# Substitutions in a minibinder against an AbiEii/AbiGii family protein

The target is a bacterial nucleotidyl transferase of the AbiEii/AbiGii toxin family.

Target sequence: MSDQKNSLLEIVNVLNSKGVDYIIAGGVAVVLQGVERLTMDLDAAVSLEKENVERFLEAMKDLSLEPRLPVSPESLLDTEKIKIMCEEKNALVFTFVDPQSPIRQVDFFLSSELSYESLKNDFEEMDIGGQKIKVLTKKKLVELKLRVNPMRDKDLSDIKELQKRILDDEKQ

Starting binder sequence: MSEAEREARAELEREMIDAFLLIFDAVRKKQGLKNVRELFDYMGMSRESFERVFGPADRKRLDEWERRTFG

This is the structural model for those sequences.
Amino acid sequence: MSDQKNSLLEIVNVLNSKGVDYIIAGGVAVVLQGVERLTMDLDAAVSLEKENVERFLEAMKDLSLEPRLPVSPESLLDTEKIKIMCEEKNALVFTFVDPQSPIRQVDFFLSSELSYESLKNDFEEMDIGGQKIKVLTKKKLVELKLRVNPMRDKDLSDIKELQKRILDDEKQ
Amino acid sequence: MSEAEREARAELEREMIDAFLLIFDAVRKKQGLKNVRELFDYMGMSRESFERVFGPADRKRLDEWERRTFG
Repeated sequence: MSDQKNSLLEIVNVLNSKGVDYIIAGGVAVVLQGVERLTMDLDAAVSLEKENVERFLEAMKDLSLEPRLPVSPESLLDTEKIKIMCEEKNALVFTFVDPQSPIRQVDFFLSSELSYESLKNDFEEMDIGGQKIKVLTKKKLVELKLRVNPMRDKDLSDIKELQKRILDDEKQ
Repeated sequence: MSEAEREARAELEREMIDAFLLIFDAVRKKQGLKNVRELFDYMGMSRESFERVFGPADRKRLDEWERRTFG
């Protein structure tokens, strides 16, 4: 009998068990809002309160997820280092990955525009595998994708599909 | 492609299917959808398009999930 792990559920379970406050964004949020895409990278806006980041880092250790780049993950506890990574190194995310299972990946947003504080009023709650999660609204996803420069074909497709569902929801 | 690469691809595909079924369950609950047809209509999918992406063996996993989820 295979004890097949579900990487997304495993990640969510550990984040929630540690009490991490985060908002799911990016491609997984798009799929959770009903748009077909083949993407399983978990992009998250994580509250930058020090204790919350400490709980997030403990979750990454429990999941055996490692920084993709040779940068100490404890840098995420320091808002000046976050600013440097984003503004000077052009890093939009800090990626944690399992080198042996690439679907097991968590991206921590670094930019202020994608920060928890900027997004905290633009999520809705969903249930995934018995776990409560916060997922960006369709409208906020569209807003963020419209700012992508240069805009990619997949972003245009996502915008069109999300807008259809926003209109459908408003007819309810 | 080496045997190790083939095995890694198969494992990744299995993990992706499991993740998609989990997401399907989240979406159907959030939107109040009553069966796979309604879910796939909402998501712009079909059983045929699902099978094209994931293959016939994964269609059985979808059918099993449908039975467990919707009865």

Every structure and binding outcome here comes from prediction, and nothing has been measured.

## Round 1: R14->S and Y42->Q

In the starting binder, our first template, R14 on helix 1 has no steady target contact. Y42 on helix 2 rests against target G34 and R165 and hydrogen-bonds to K138 and, through its backbone, R165.

The variant is a far poorer predicted binder and is dropped. It cannot be placed reliably on the target. Losing the tyrosine's ring and hydroxyl is the likelier cause, although the two substitutions are not tested separately.

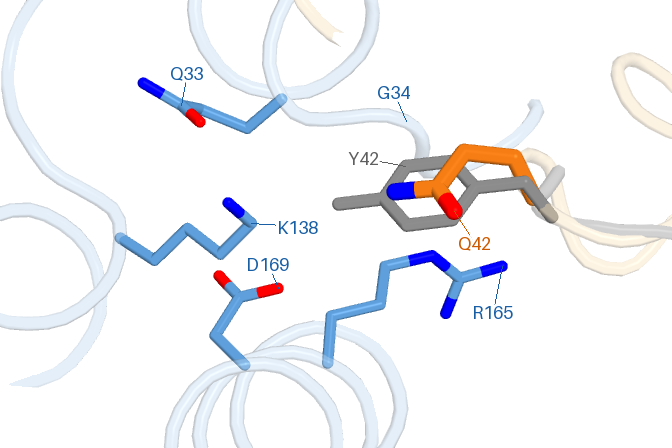
Y42->Q overlaid on the template's pose, with the old side chain gray, the new one orange, and target residues including G34, K138 and R165 blue. The close-ups each come from a single predicted structure, whose polar contacts are dashed; the discussion ignores those that don't recur across predictions.

## Round 2: I23->L

Binder I23, on helix 1, sits against the hydrophobic target residues L8, V31 and L32.

Leucine makes a far better predicted binder, which becomes the template. It touches the same three residues, while binder K30 loses contact with target E124. Since the side chains are isomers, shape probably explains the gain: leucine branches farther from the backbone, which suits a helix and may fit this patch more comfortably.

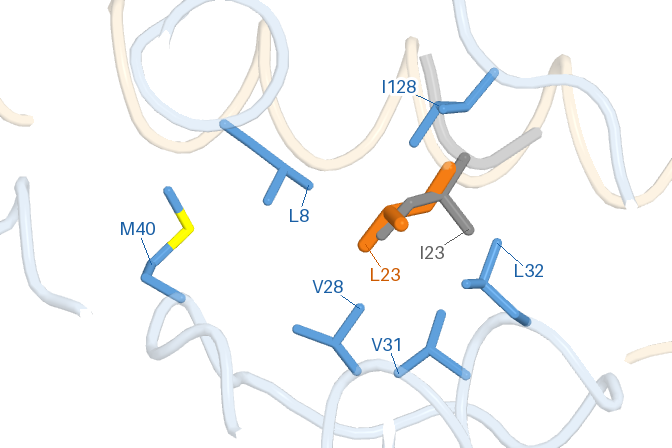
I23->L among target L8, V31 and L32.

## Round 3: E15->M, L22->M and A26->S

All three positions lie on binder helix 1. E15 touches target I103, L22 meets target L8, L9 and I128, and A26 also lies against I128.

The result is a far poorer predicted binder, so the template stays. No trustworthy placement emerges. A more flexible chain at 22 and a hydroxyl at 26 could both disturb the hydrophobic fit around target I128, but the blame cannot be divided.

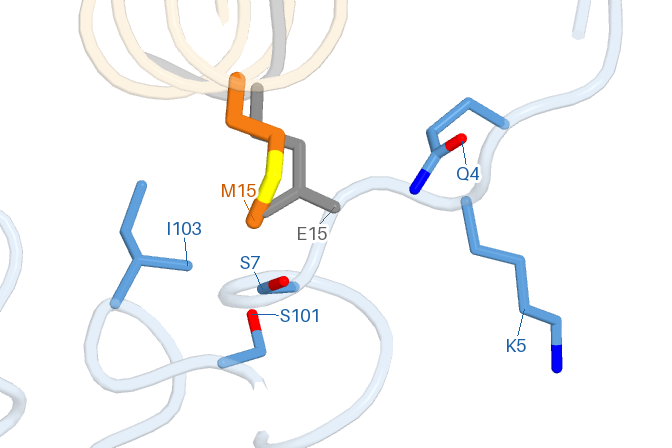
E15->M overlaid on the template's pose, near target K5, S7 and I103.

## Round 4: L22->V and M43->E

Binder L22 covers target L8, L9 and I128, while M43 on binder helix 2 leans on target G34.

This pair is discarded as a far poorer predicted binder. Its position on the target is uncertain. Valine may be too short to span the leucine's partners, and glutamate brings a negative charge near target E36; either could be responsible.

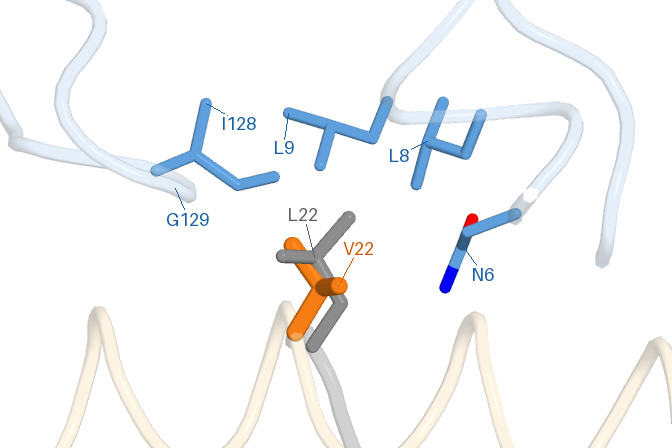
L22->V overlaid on the template's pose, beside target L8, L9 and I128.

## Round 5: V36->L

V36, on binder helix 2, makes no lasting contact with the target.

Predicted binding is about the same, and the template is retained. Leucine does not reach the target either, although binder K30 regains target E124. An extra carbon away from the interface apparently matters little.

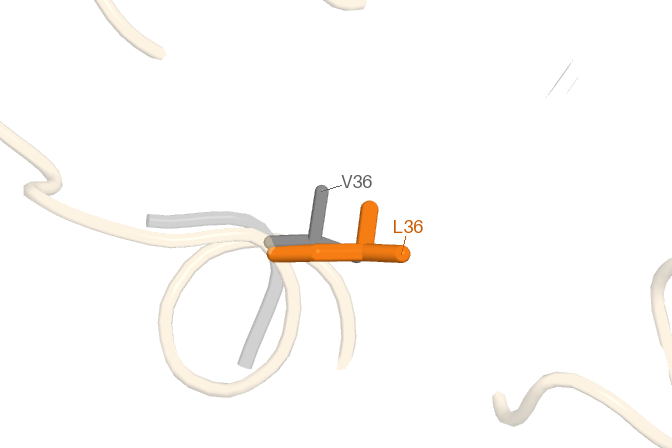
V36->L, with no target residue close enough to be drawn.

## Round 6: E11->L and A19->I

On binder helix 1, E11 has no regular partner and A19 touches target M40.

Together the substitutions give a poorer predicted binder, and neither is kept. The binder shifts: L11 meets target I103, and I19 meets target N6, L8 and L9. Binder L12 moves from target I103 to L38 and M40, and binder D18 loses its backbone hydrogen bond to target N6. The new hydrophobic contacts seem not to repay the disruption of existing ones.

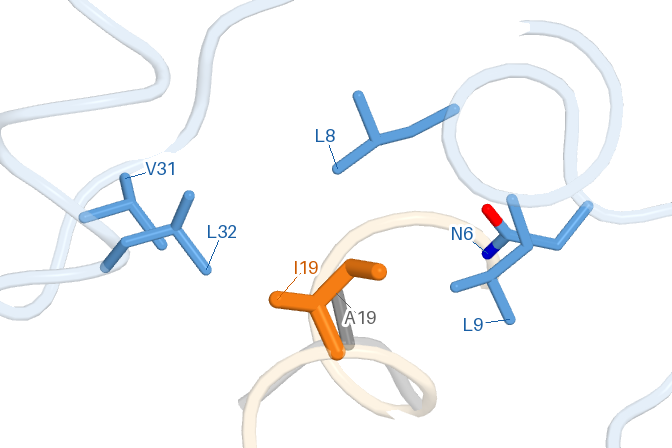
A19->I near target N6, L8 and L9, with the old binder overlaid on the new pose.

## Round 7: E11->R

This substitution reverses the charge of binder E11, which has no steady target contact in the template.

The variant is a comparable predicted binder and is not adopted. Arginine finds no stable partner, even with target D3 nearby, while binder K30 again picks up target E124. Charge at position 11 appears unimportant in this template.

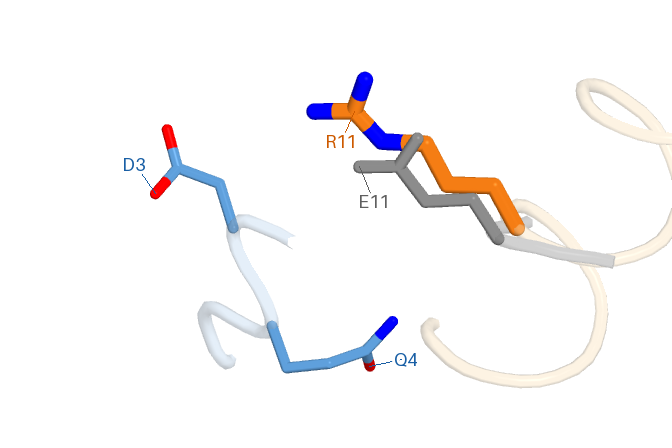
E11->R near target D3 and Q4.

## Round 8: V53->R and A57->E

V53 on binder helix 3 touches target L38. A57 on helix 4 has no consistent contact.

The pair yields a better predicted binder and a new template. R53 keeps the L38 contact and adds a salt bridge to target E36; E57 stays off the interface, and binder K30 regains target E124. Arginine plausibly helps because its aliphatic stem can lie against leucine while its charged tip reaches glutamate, though a contribution from E57 is not excluded.

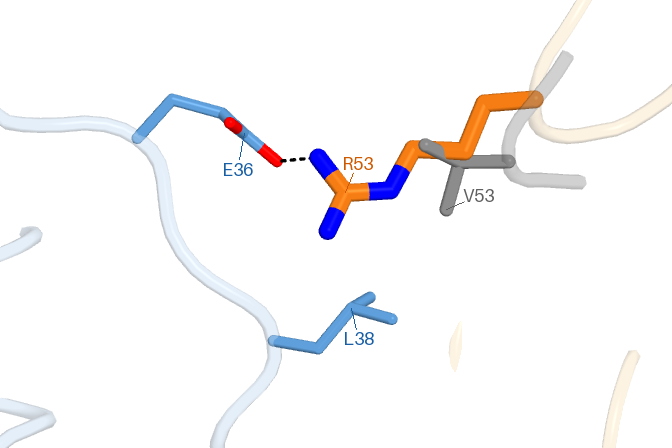
V53->R beside target E36 and L38.

## Round 9: E3->K, A19->I and R61->F

Binder A19 contacts target M40, whereas E3 on helix 1 and R61 on helix 4 have no steady partners.

This is a better predicted binder, and all three substitutions are carried forward. I19 lies against target L8 and I103, while K3 and F61 remain unengaged. Binder E11 gains a salt bridge to target K5, and binder K30 and F54 lose target E124 and L38, respectively.

Isoleucine may fill hydrophobic space that alanine leaves open. However, it also appears in the poorer variant of round 6, so its value may depend on the template and the accompanying substitutions.

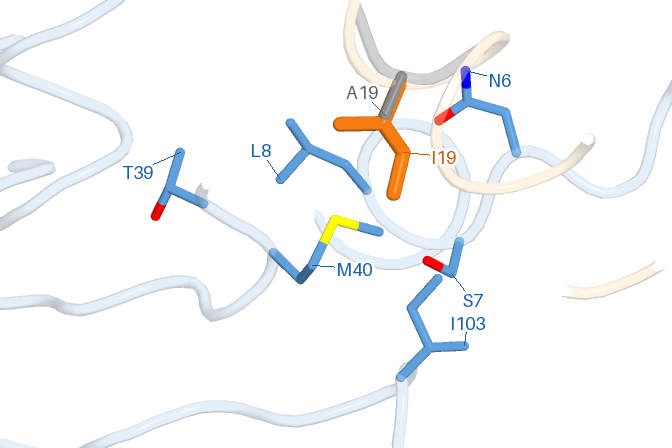
A19->I among target L8, M40 and I103.

## Round 10: F20->L and M43->K

F20 on binder helix 1 lies along target loop residues R37 and L38, and binder M43 touches G34 in the same loop.

The template stays, because this variant is a poorer predicted binder. K43 forms a salt bridge with target E36 and a hydrogen bond to the backbone of target V35, but L20 only grazes E36 and L38. Binder E11 also loses its bridge to target K5. Polar contacts must compete with water, and here they may not make up for the lost aromatic surface.

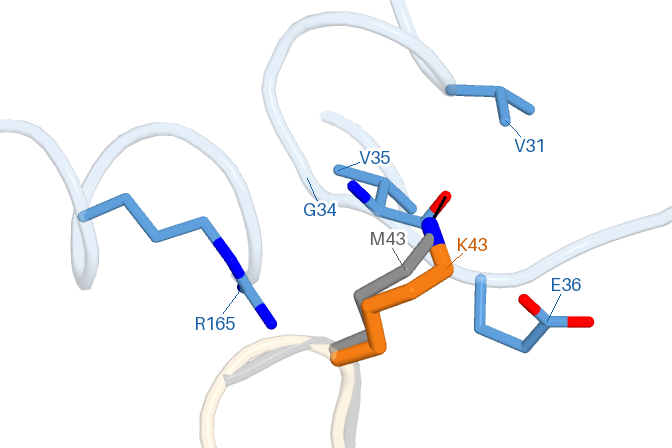
M43->K beside target G34, V35 and E36.

## Round 11: A26->K and R53->S

Binder A26 sits against target I128, and binder R53 pairs with target E36.

A far poorer predicted binder results, and it is set aside. No dependable binding arrangement is found. Serine cannot preserve the salt bridge, and lysine probably crowds I128 with a long, charged chain. The earlier templates manage without R53, which casts more suspicion on position 26.

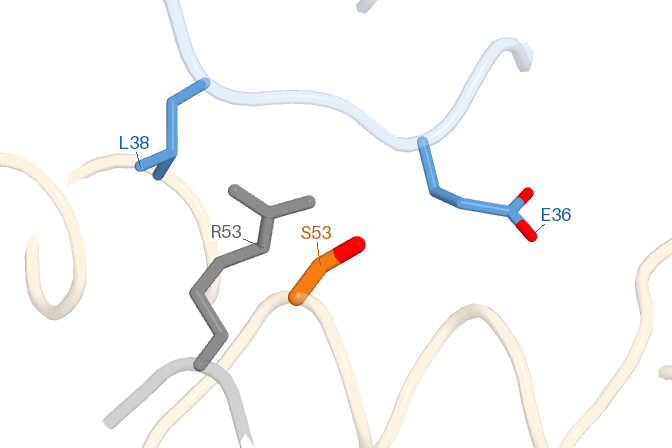
R53->S near target E36 and L38.

## Round 12: V27->M and R68->Q

V27 on binder helix 1 contacts target L32, while R68 on helix 4 has no stable partner.

The variant is a poorer predicted binder and goes no further. Yet contacts are added: M27 reaches target G34 as well as L32, Q68 touches target M1, and the backbone of binder M43 hydrogen-bonds to target R165. Binder E11 loses its bridge to target K5, but the contacts do not clearly explain the decline.

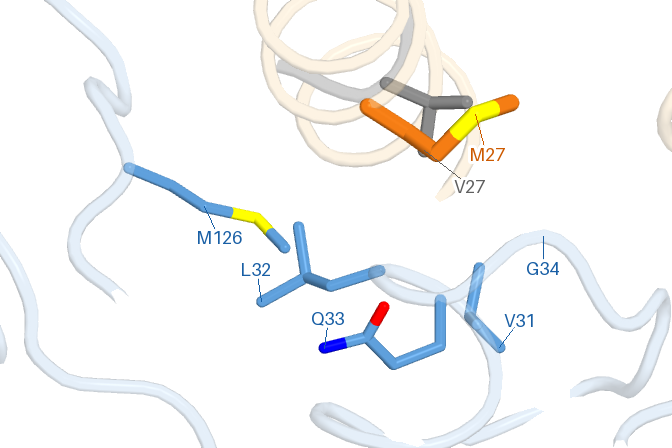
V27->M near target L32 and G34.

## Round 13: M16->W and R68->K

M16 on binder helix 1 nestles against target L38 and M40. Binder R68 is off the interface.

These substitutions make a poorer predicted binder, leaving the template unchanged. W16 contacts target I103 instead, binder L12 loses I103, and binder F20 picks up target M40. K68 has no steady contact. The rigid indole may be too bulky for the space that flexible methionine occupies.

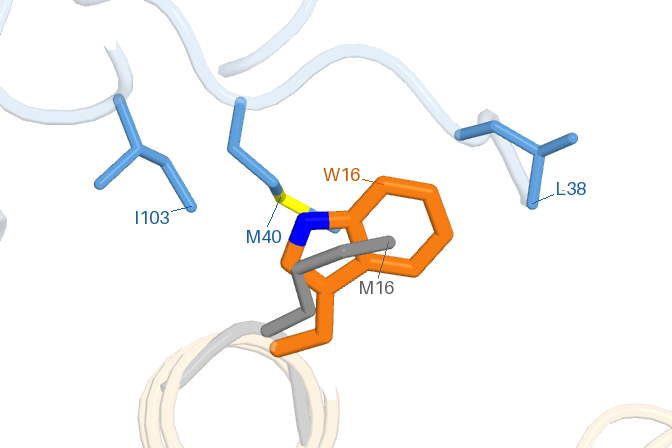
M16->W with target L38, M40 and I103.

## Round 14: M45->A and R59->N

M45, in the loop after binder helix 2, touches target E36. R59 on helix 4 has no persistent contact.

The outcome is a better predicted binder, which takes over as template. A45 still touches E36, and N59 stays unengaged. Binder F20 and F24 now also reach target E36, and binder M43 reaches target V31, although E11 loses its bridge to target K5. A smaller residue at 45 may let its neighbours settle closer to the target loop, but its effect is not isolated from that of N59.

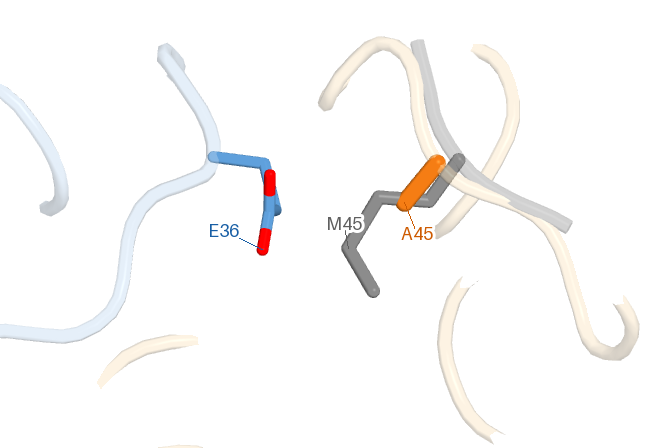
M45->A beside target E36.

## Round 15: F24->E, K30->R and M43->Y

On binder helix 1, F24 touches target E36, and K30 lies against target M126 while hydrogen-bonding to the backbone of E125. Binder M43 contacts target V31, G34 and E36, sharing a backbone hydrogen bond with the last.

The combination is a far poorer predicted binder and is rejected. The prediction settles on no clear placement. Glutamate at 24 could repel target E36, and tyrosine may not fit where methionine does; the arginine's part is unknown.

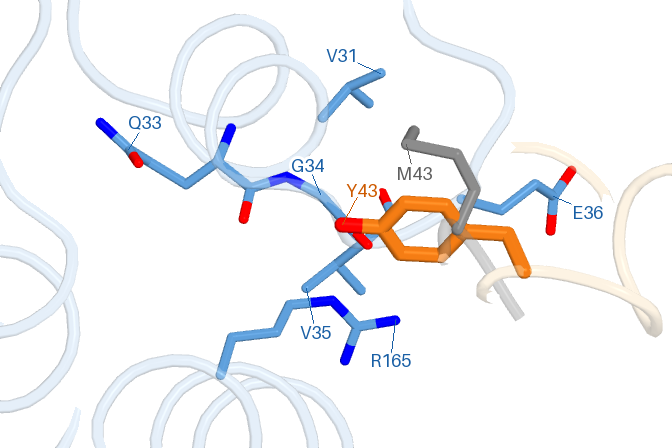
M43->Y overlaid on the template's pose, near target V31, G34 and E36.

## Round 16: L23->Y and F24->I

Binder L23 occupies the patch formed by target L8, V31 and L32, and its neighbour F24 meets target E36.

Compared with the template, which stays, this is a far poorer predicted binder. Its contacts cannot be assigned with confidence. Tyrosine is probably too large and polar for a site that distinguishes leucine from isoleucine, and losing the ring at 24 may add to the cost.

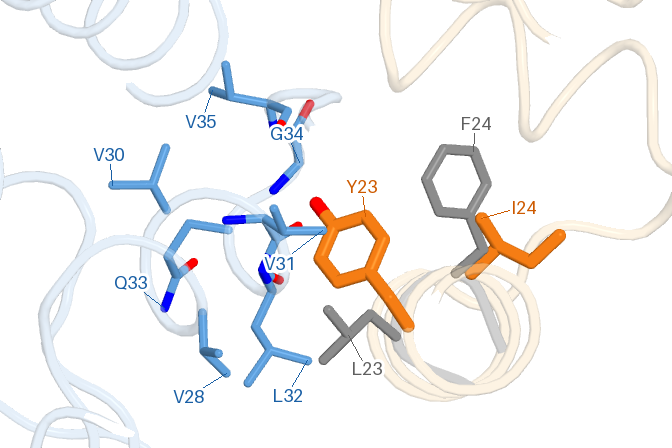
L23->Y and F24->I overlaid on the template's pose, near target V31, L32 and G34.

## The final design and what the target wants

The best design is the template from round 14, a far better predicted binder than the start, with a confidently modelled interface. It carries E3->K, A19->I, I23->L, M45->A, V53->R, A57->E, R59->N and R61->F.

Final binder sequence: MSKAEREARAELEREMIDIFLLLFDAVRKKQGLKNVRELFDYMGASRESFERRFGPEDNKFLDEWERRTFG

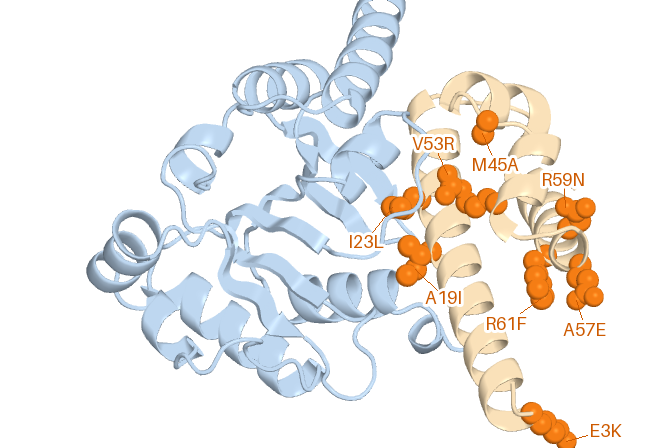
The final complex, with the target pale blue, the binder pale orange, and side chains that differ from the start as orange spheres.

The predictions favor a closely fitted hydrophobic face on binder helix 1. I19, L22, L23, A26 and V27 together cover target L8, L9, V31, L32, M40, I103 and I128. Leucine at 23 has the clearest support, as the only improvement from a lone substitution. Polar contacts border this face: binder D18 with target N6, K29 with target D127, and K30 with the backbone of target E125.

Along the target loop from G34 to M40, the favored binder has flexible methionines at 16 and 43, aromatic rings at 20, 24, 42 and 54, a small residue at 45, and arginine at 53 to pair with target E36.

The predictions argue against bulky rings at binder positions 16, 23 and 43, replacing L22 or Y42, polar side chains at 26, and acidic ones near target E36. These cautions are inferences from combined substitutions. Overall, the predictions favor preserving the hydrophobic fit over adding contacts at its expense.